# Side-chain chemistry at a nanobody interface with CyaY

A binder approaching the face of a β-sheet has to match a broad surface on which nonpolar and charged groups lie close together. It must cover the first without stranding the second away from water, using side chains that fit the available space. The target here is the bacterial iron-sulfur cluster assembly protein CyaY, and the binder is a nanobody of 114 residues. All structures and changes in binding described below are computed predictions; none has been measured.

Target sequence: MDQHEFMQLADQCLARAAAWLEQLDPDEVDYLTGDGVLTMEFGDGSRFVLSRQSATSQIWLAASAAGLHYTYDAASRQWLDDKHGDQLFSRLNKLVADKLGHPVAQ

Starting nanobody: QVQLVESGGGLVQVGGSLRLSCVVSGSIPGLDFVGWYRQAPGKRREMVADILGENVIEYAGSVKGRFTISRDNAKKTSYLQMNNVKPEDTGVYYCRLLDDTEYWGQGTQVTVSS

Here is the predicted structure of the unmutated complex.
Amino acid sequence: MDQHEFMQLADQCLARAAAWLEQLDPDEVDYLTGDGVLTMEFGDGSRFVLSRQSATSQIWLAASAAGLHYTYDAASRQWLDDKHGDQLFSRLNKLVADKLGHPVAQ
Amino acid sequence: QVQLVESGGGLVQVGGSLRLSCVVSGSIPGLDFVGWYRQAPGKRREMVADILGENVIEYAGSVKGRFTISRDNAKKTSYLQMNNVKPEDTGVYYCRLLDDTEYWGQGTQVTVSS
């Protein structure tokens, strides 16, 4: 995958995450985006960070006690975890739900 | 297994400088999410500096402009450069690495003398 294609797919991924977060209660989780980084901020002051990593053509997620790396899989058109093959948006939904203590919209 | 070993702690005068090192060994892909935390007696462990992405570095407000986190992936080593230290910087400094789970070092004591 060339860097132009990676940057487009990664920016689409971050935009999708932002659109999803916009559906949630901003009093429970707010977010900021900029320059390939999406930062989620929770009521307790803790943060999750989703960012593009150009050197490895990955999306990185730092959340709770985990540091996760996602690579785009062209066959499934999904961002998959490099160790377990889990989908980024499925994992992110669970991490946010666990942090808030209740289910959240998908 | 993954092990983190901090070094470089000790006694330092107010206004002085100190560099801490964290050497990581074991089966890990890299130091992609490495950070430094500290704990003073009777206090909670608090974030000092954290690398969370390619260009994402966070610092505690109390250390901004004075401390710098860095890493050398080839040596599997993270550094915390502490400049212009203050008495409030006294504590045990821990290296932390995120992977599937959190890994912590045993800590290195920093004592700032007035």

Numbering runs sequentially along each chain, without an antibody scheme. Each trial makes one or more substitutions in the template, the best design so far, and is compared with it. The starting nanobody is the first template.

## CDR1 and CDR2 across the sheet

The first trial, G53R in the binder's CDR2, greatly reduces predicted binding. The glycine only grazes target S51 and W60, and with arginine the complex cannot be modelled reliably. Slight contact need not mean spare room: a long, charged side chain may not fit here, or the loop may need a backbone conformation that glycine adopts easily.

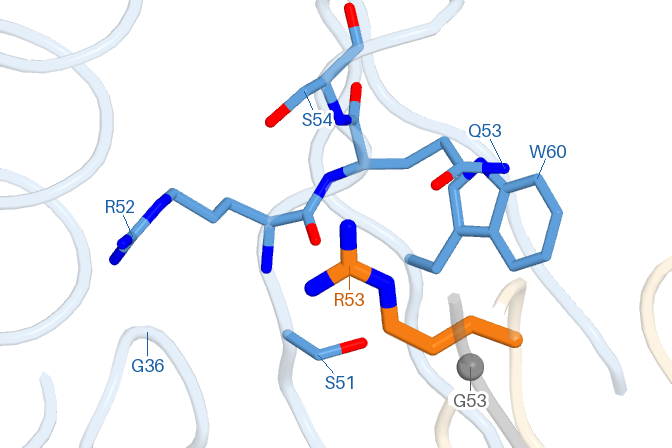
G53R is laid onto the template's pose near target S51, Q53 and W60, with the old side chain gray, the new one orange and target residues blue, as in all the close-ups. Each close-up shows one of several predicted models, with close polar atoms joined by dashes; the discussion ignores those that don't recur across predictions.

F33L, in CDR1, gives a much poorer predicted binder. The phenylalanine lies against target W60, L61, A62, G67 and H69, whereas the leucine variant has no dependable placement. Leucine is also hydrophobic, so the likely requirement is shape, with a flat ring covering this patch as a smaller, branched side chain cannot.

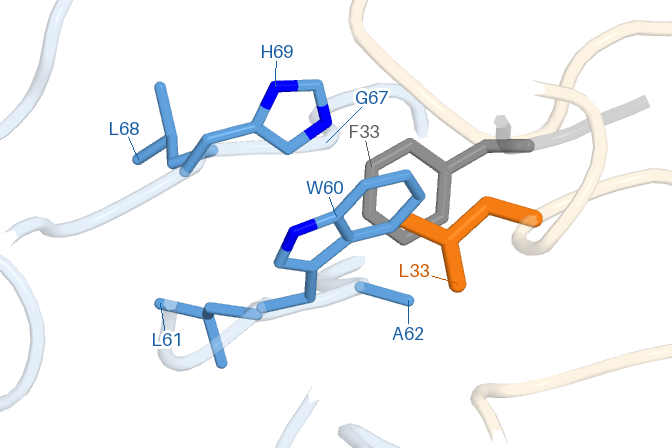
F33L is shown with target W60, L61, A62, G67 and H69.

With E54L in CDR2, the modelled interaction gets far weaker. The binder's glutamate rests against target Q53 and hydrogen-bonds to the backbone of target S54. Leucine has no polar group to offer this polar edge of the site, which may be why its pose is uncertain.

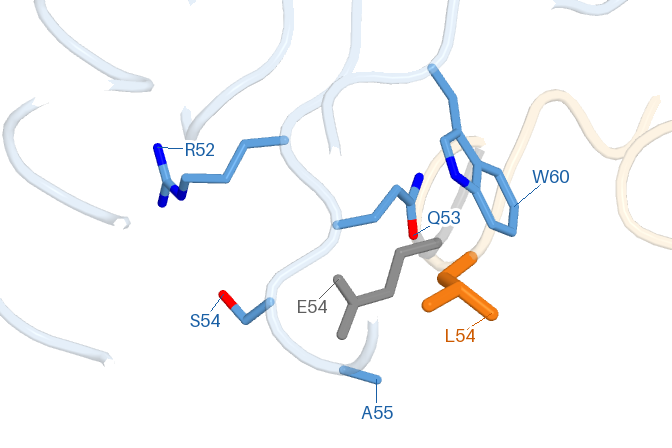
E54L is shown beside target Q53, S54 and A55.

E54V is also predicted to weaken binding severely, and it yields no trustworthy complex. Valine is smaller than leucine but equally unable to form a side-chain hydrogen bond. Together the two variants suggest that the trouble lies in losing the glutamate more than in the bulk of its replacement.

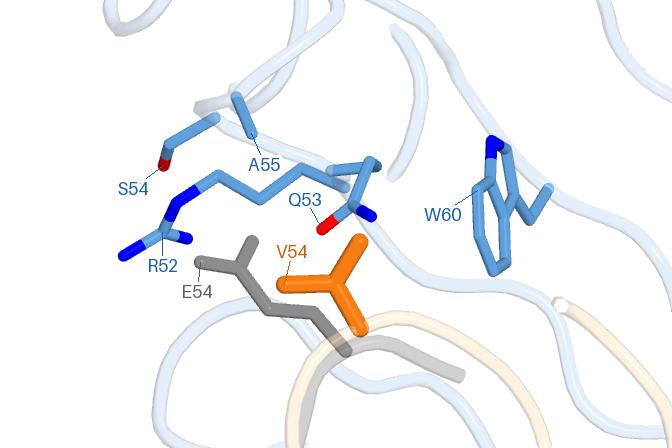
E54V is laid onto the template's pose near target Q53 and S54.

## CDR3 and the neighbouring nonpolar contacts

Predicted binding is sharply reduced by L98H in CDR3. The leucine covers target A65 and A66, where a loop runs into a strand, and the histidine variant cannot be positioned with confidence. Alanines offer little beyond methyl groups and backbone, so an aliphatic partner plausibly suits them better than a polar ring.

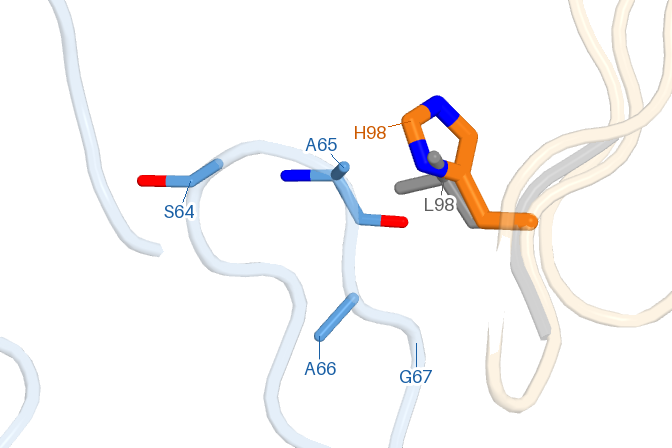
L98H is shown against target S64, A65, A66 and G67.

The next trial combines F33A with L52I in CDR2, and the result is a far poorer predicted binder. Alanine removes the ring that meets target W60 and its neighbours. Isoleucine moves a branch closer to the backbone at a position where leucine contacts target V49 and A62. No reliable pose remains, and although F33L makes the loss of the ring a likely cause, the two effects cannot be separated.

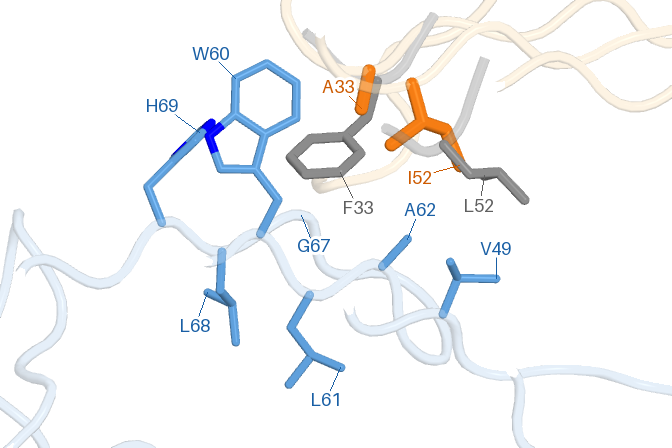
F33A and L52I are laid onto the template's pose over target V49, W60, A62 and H69.

D99E in CDR3 leaves predicted binding essentially unchanged. The aspartate forms a backbone-to-backbone hydrogen bond with target G67 and a salt bridge with target K83. Glutamate, longer by a methylene group, keeps the backbone bond but loses the salt bridge, and binder L52 also loses contact with target A62. This particular salt bridge therefore seems dispensable, at least while the side chain stays acidic. The substitution is not retained.

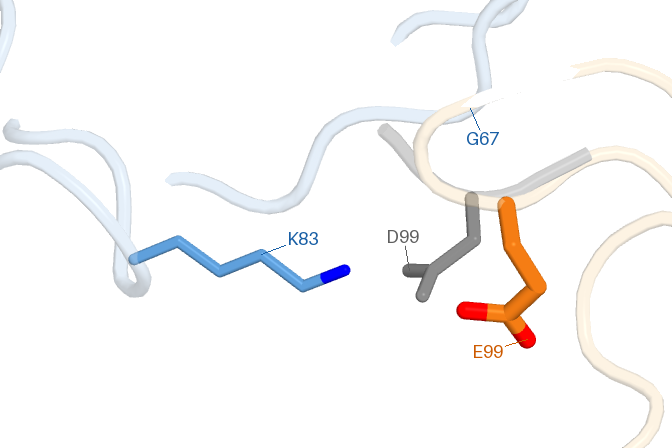
D99E is shown with target G67 and K83.

At the adjacent position, D100L makes the modelled interaction much weaker. This aspartate also pairs with target K83, and the leucine variant has no well-defined pose. Replacing a carboxylate with hydrocarbon beside a lysine may be costly. Given the previous trial, however, a lost salt bridge may not be the whole explanation, and an effect on the shape of the loop is also possible.

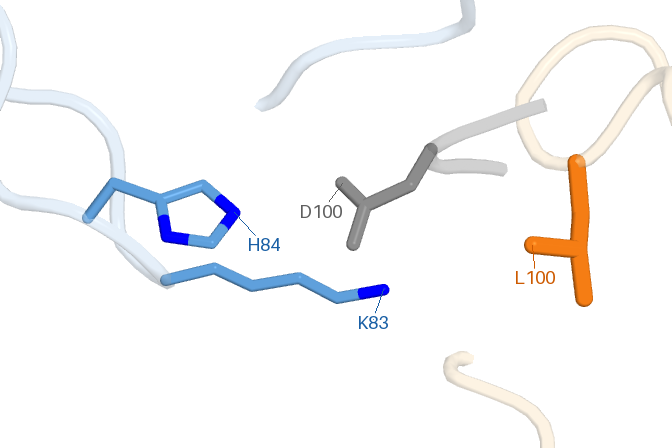
D100L is laid onto the template's pose beside target K83 and H84.

V56L in CDR2 is predicted to weaken binding greatly. The binder's valine sits against target V37 and V49, and with leucine the model of the complex becomes unreliable. Both residues are nonpolar, which points to geometry: leucine reaches farther and lacks the β-branch that suits valine to an extended backbone.

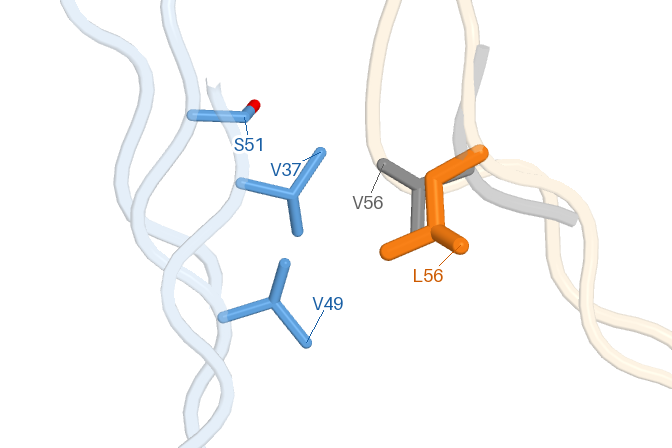
V56L is laid onto the template's pose near target V37, V49 and S51.

When F33W and L98Y are made together, predicted binding falls steeply. Tryptophan enlarges the ring that lies on target L61, A62 and G67, while tyrosine replaces the leucine on target A65 and A66. The variant cannot be placed dependably. Crowding between these neighbouring patches is a reasonable guess, but neither substitution is tested alone.

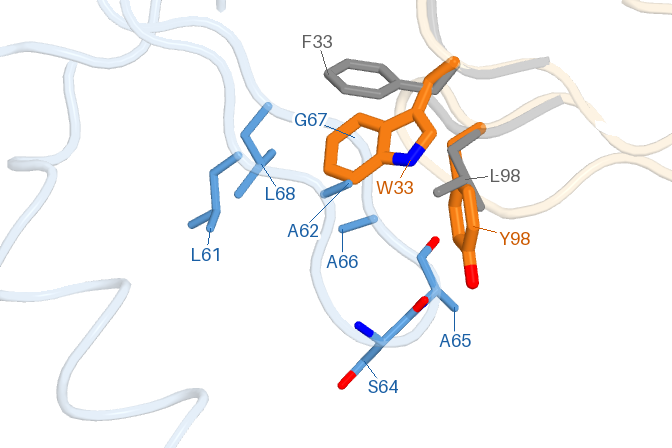
F33W and L98Y are laid onto the template's pose along target A62, A65, A66 and G67.

## CDR2 beside target S51 and Q53

The pair G53M and E54N gives a much poorer predicted binder. Methionine adds a flexible side chain where glycine scarcely meets target S51 and W60, and asparagine shortens and neutralizes the residue that reaches the backbone of target S54. The pose is again uncertain, and either change could be responsible.

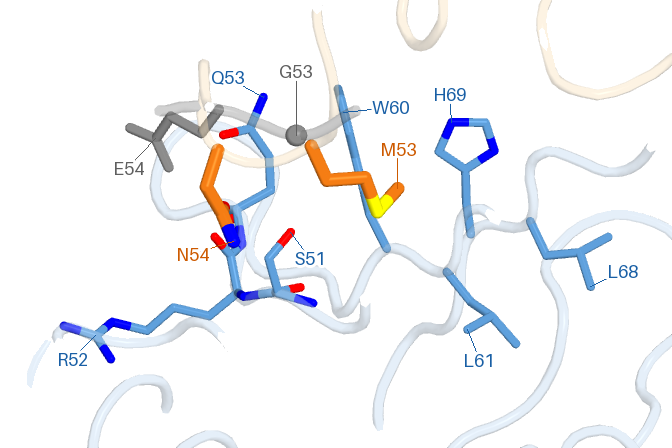
G53M and E54N are laid onto the template's pose near target S51, Q53 and W60.

G53H greatly reduces predicted binding. A histidine ring might in principle stack on target W60 or hydrogen-bond to target S51, but no credible complex emerges to show either contact. Since histidine and arginine differ considerably and fare alike, the simplest inference is that the position needs the small size or backbone freedom of glycine.

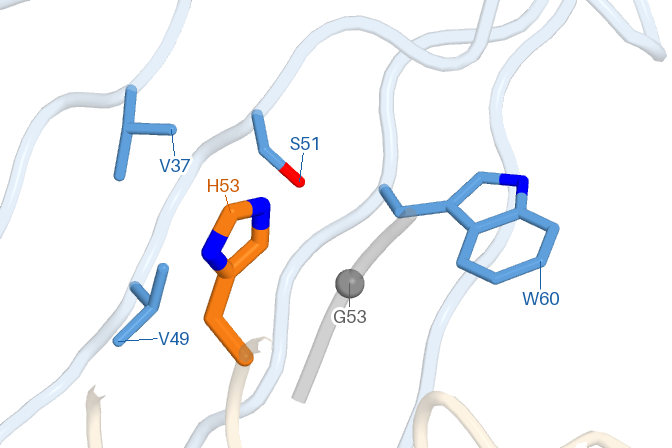
G53H is shown among target V37, V49, S51 and W60.

With E54N alone, the modelled interaction is far weaker, so this substitution could by itself account for the result of its pairing with G53M. The variant has no reliable pose, even though asparagine can form hydrogen bonds. Read alongside the leucine and valine variants, this suggests that polarity is insufficient and that glutamate's length, its charge or both matter near target Q53 and S54. The template is still the starting design.

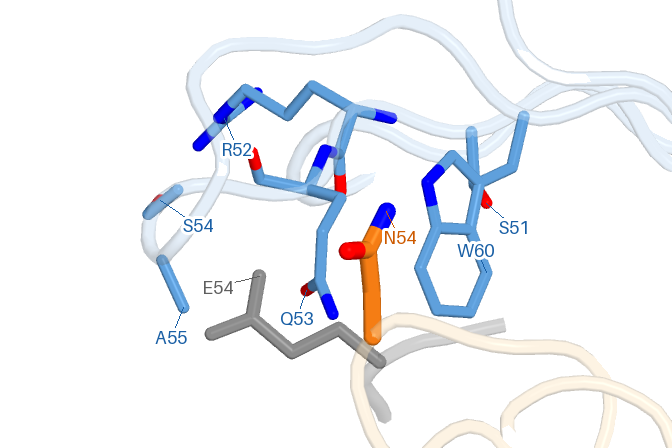
E54N is laid onto the template's pose beside target R52, Q53 and S54.

## The patch around target R47

E58Y, in CDR2, is predicted to strengthen binding. The glutamate forms a salt bridge with target R47. Tyrosine gives this up, lying instead against target R47 and V49 and hydrogen-bonding to target T39. An exposed salt bridge often gains little because both charges are already well hydrated, and covering the nonpolar part of the arginine and the nearby valine may be worth more. This variant becomes the template.

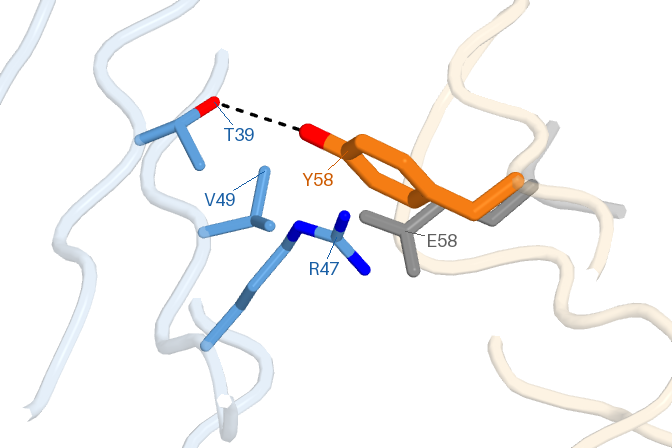
E58Y is shown with target T39, R47 and V49.

Predicted binding is improved when Y58L is combined with T101I in CDR3. Leucine loses the hydrogen bond to target T39 and only brushes target R47 and V49, while isoleucine, like the threonine before it, makes marginal contact with target A65. Elsewhere, binder E54 gains a backbone hydrogen bond to target Q53, and binder L98 gains contact with target G67.

The contacts of the substituted residues do not explain the gain. A small adjustment of the loops may contribute, but neither substitution can be credited separately. Both are carried forward in the new template.

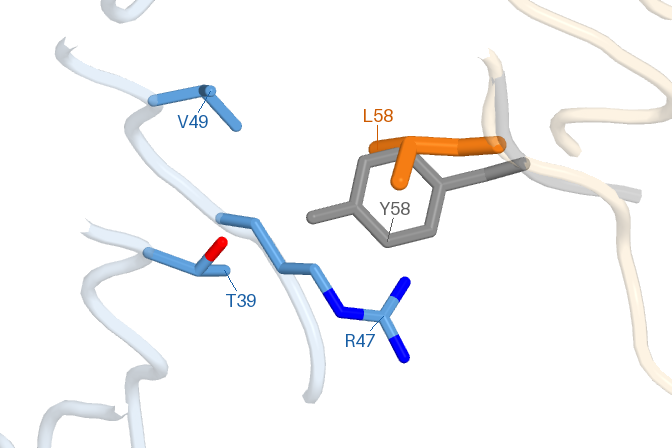
Y58L is shown with target T39, R47 and V49.

## The edges and centre of the interface

D99W gives a poorer predicted binder. The aspartate's backbone hydrogen bond to target G67 and its salt bridge to target K83 disappear, and the tryptophan settles against target W60 and H69 as the nanobody shifts. Binder F33 leaves target L61, G67 and H69 and picks up target V49 and S51, while binder L52 gains a backbone hydrogen bond to target S51.

Because D99E loses the same salt bridge without evident cost, the likelier causes are the broken backbone pairing and the displacement of F33. The new aromatic contacts apparently do not compensate, and the template keeps D99.

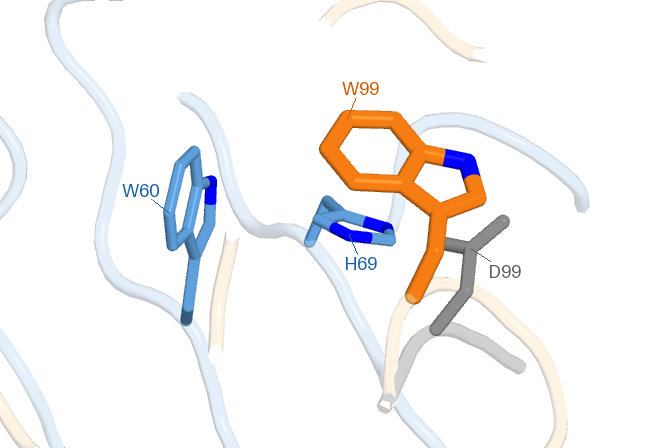
D99W is shown near target W60 and H69, with the old binder laid onto the new pose.

L58K is predicted to weaken binding severely. In place of leucine's light contact with target R47 and V49, lysine brings a positive charge close to that of the arginine. Repulsion is the natural explanation, and it fits the other residues tried here, since glutamate, tyrosine and leucine all avoid a like charge.

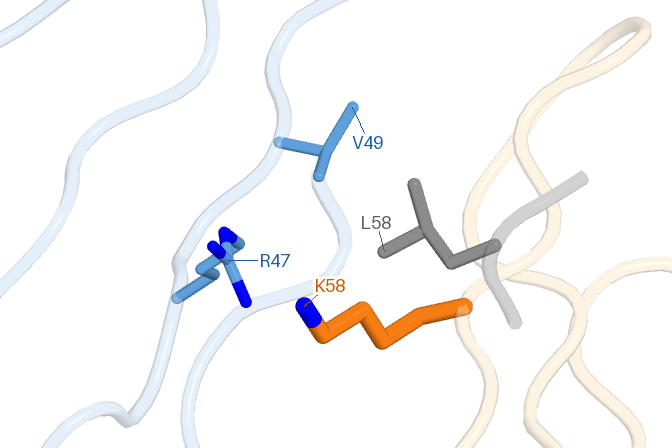
L58K is shown next to target R47 and V49.

With F33Y and L52F together, the modelled interaction becomes much weaker. Tyrosine adds a hydroxyl to the ring lying on target W60, L61 and A62, and phenylalanine enlarges the residue that meets target V49 and A62. No dependable pose is found. Both positions border target A62, so the larger side chains may compete for space, although their individual effects are unknown.

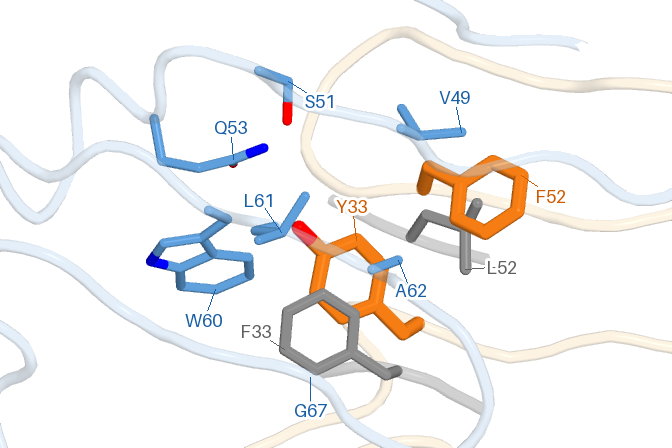
F33Y and L52F are shown over target V49, W60, A62 and G67.

## What this surface asks of a binder

The best design overall carries E58L and T101I relative to the start, with position 58 reached by way of tyrosine. It is a far better predicted binder than the starting nanobody, and its interface is modelled with confidence.

Final nanobody: QVQLVESGGGLVQVGGSLRLSCVVSGSIPGLDFVGWYRQAPGKRREMVADILGENVILYAGSVKGRFTISRDNAKKTSYLQMNNVKPEDTGVYYCRLLDDIEYWGQGTQVTVSS

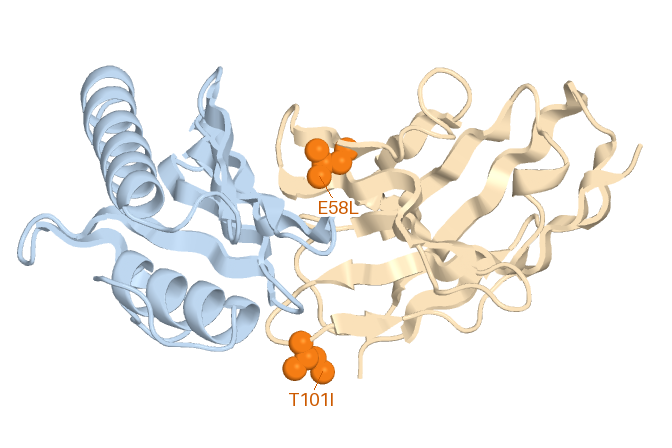
The whole final complex is shown with the target pale blue, the binder pale orange and the side chains that differ from the start as orange spheres.

The predictions favor a closely fitted nonpolar centre. Binder F33 supplies a flat ring for target W60, L61, A62, G67 and H69. Around it, binder L52 meets target V49 and A62, the compact V56 meets target V37, and the aliphatic L98 covers target A65 to G67. The case for L52 is the least direct, as it is changed only together with F33.

At the polar margins, the predictions favor glycine at binder position 53 and glutamate at 54, beside target Q53. Position 99 suits an acidic residue that preserves the backbone bond to target G67. Position 100 favors aspartate over leucine, although in the final model it touches target K83 without a salt bridge. Binder D32, hydrogen-bonded to target H69, and E102, against target A65, also contribute contacts but are untested.

Near target R47, the predictions favor an uncharged, largely nonpolar residue at binder position 58, either tyrosine or, in combination with I101, leucine. They argue against a positive charge there, bulky residues at 53 and 99, a longer side chain at 56, a polar ring at 98 and the loss of the ring at 33.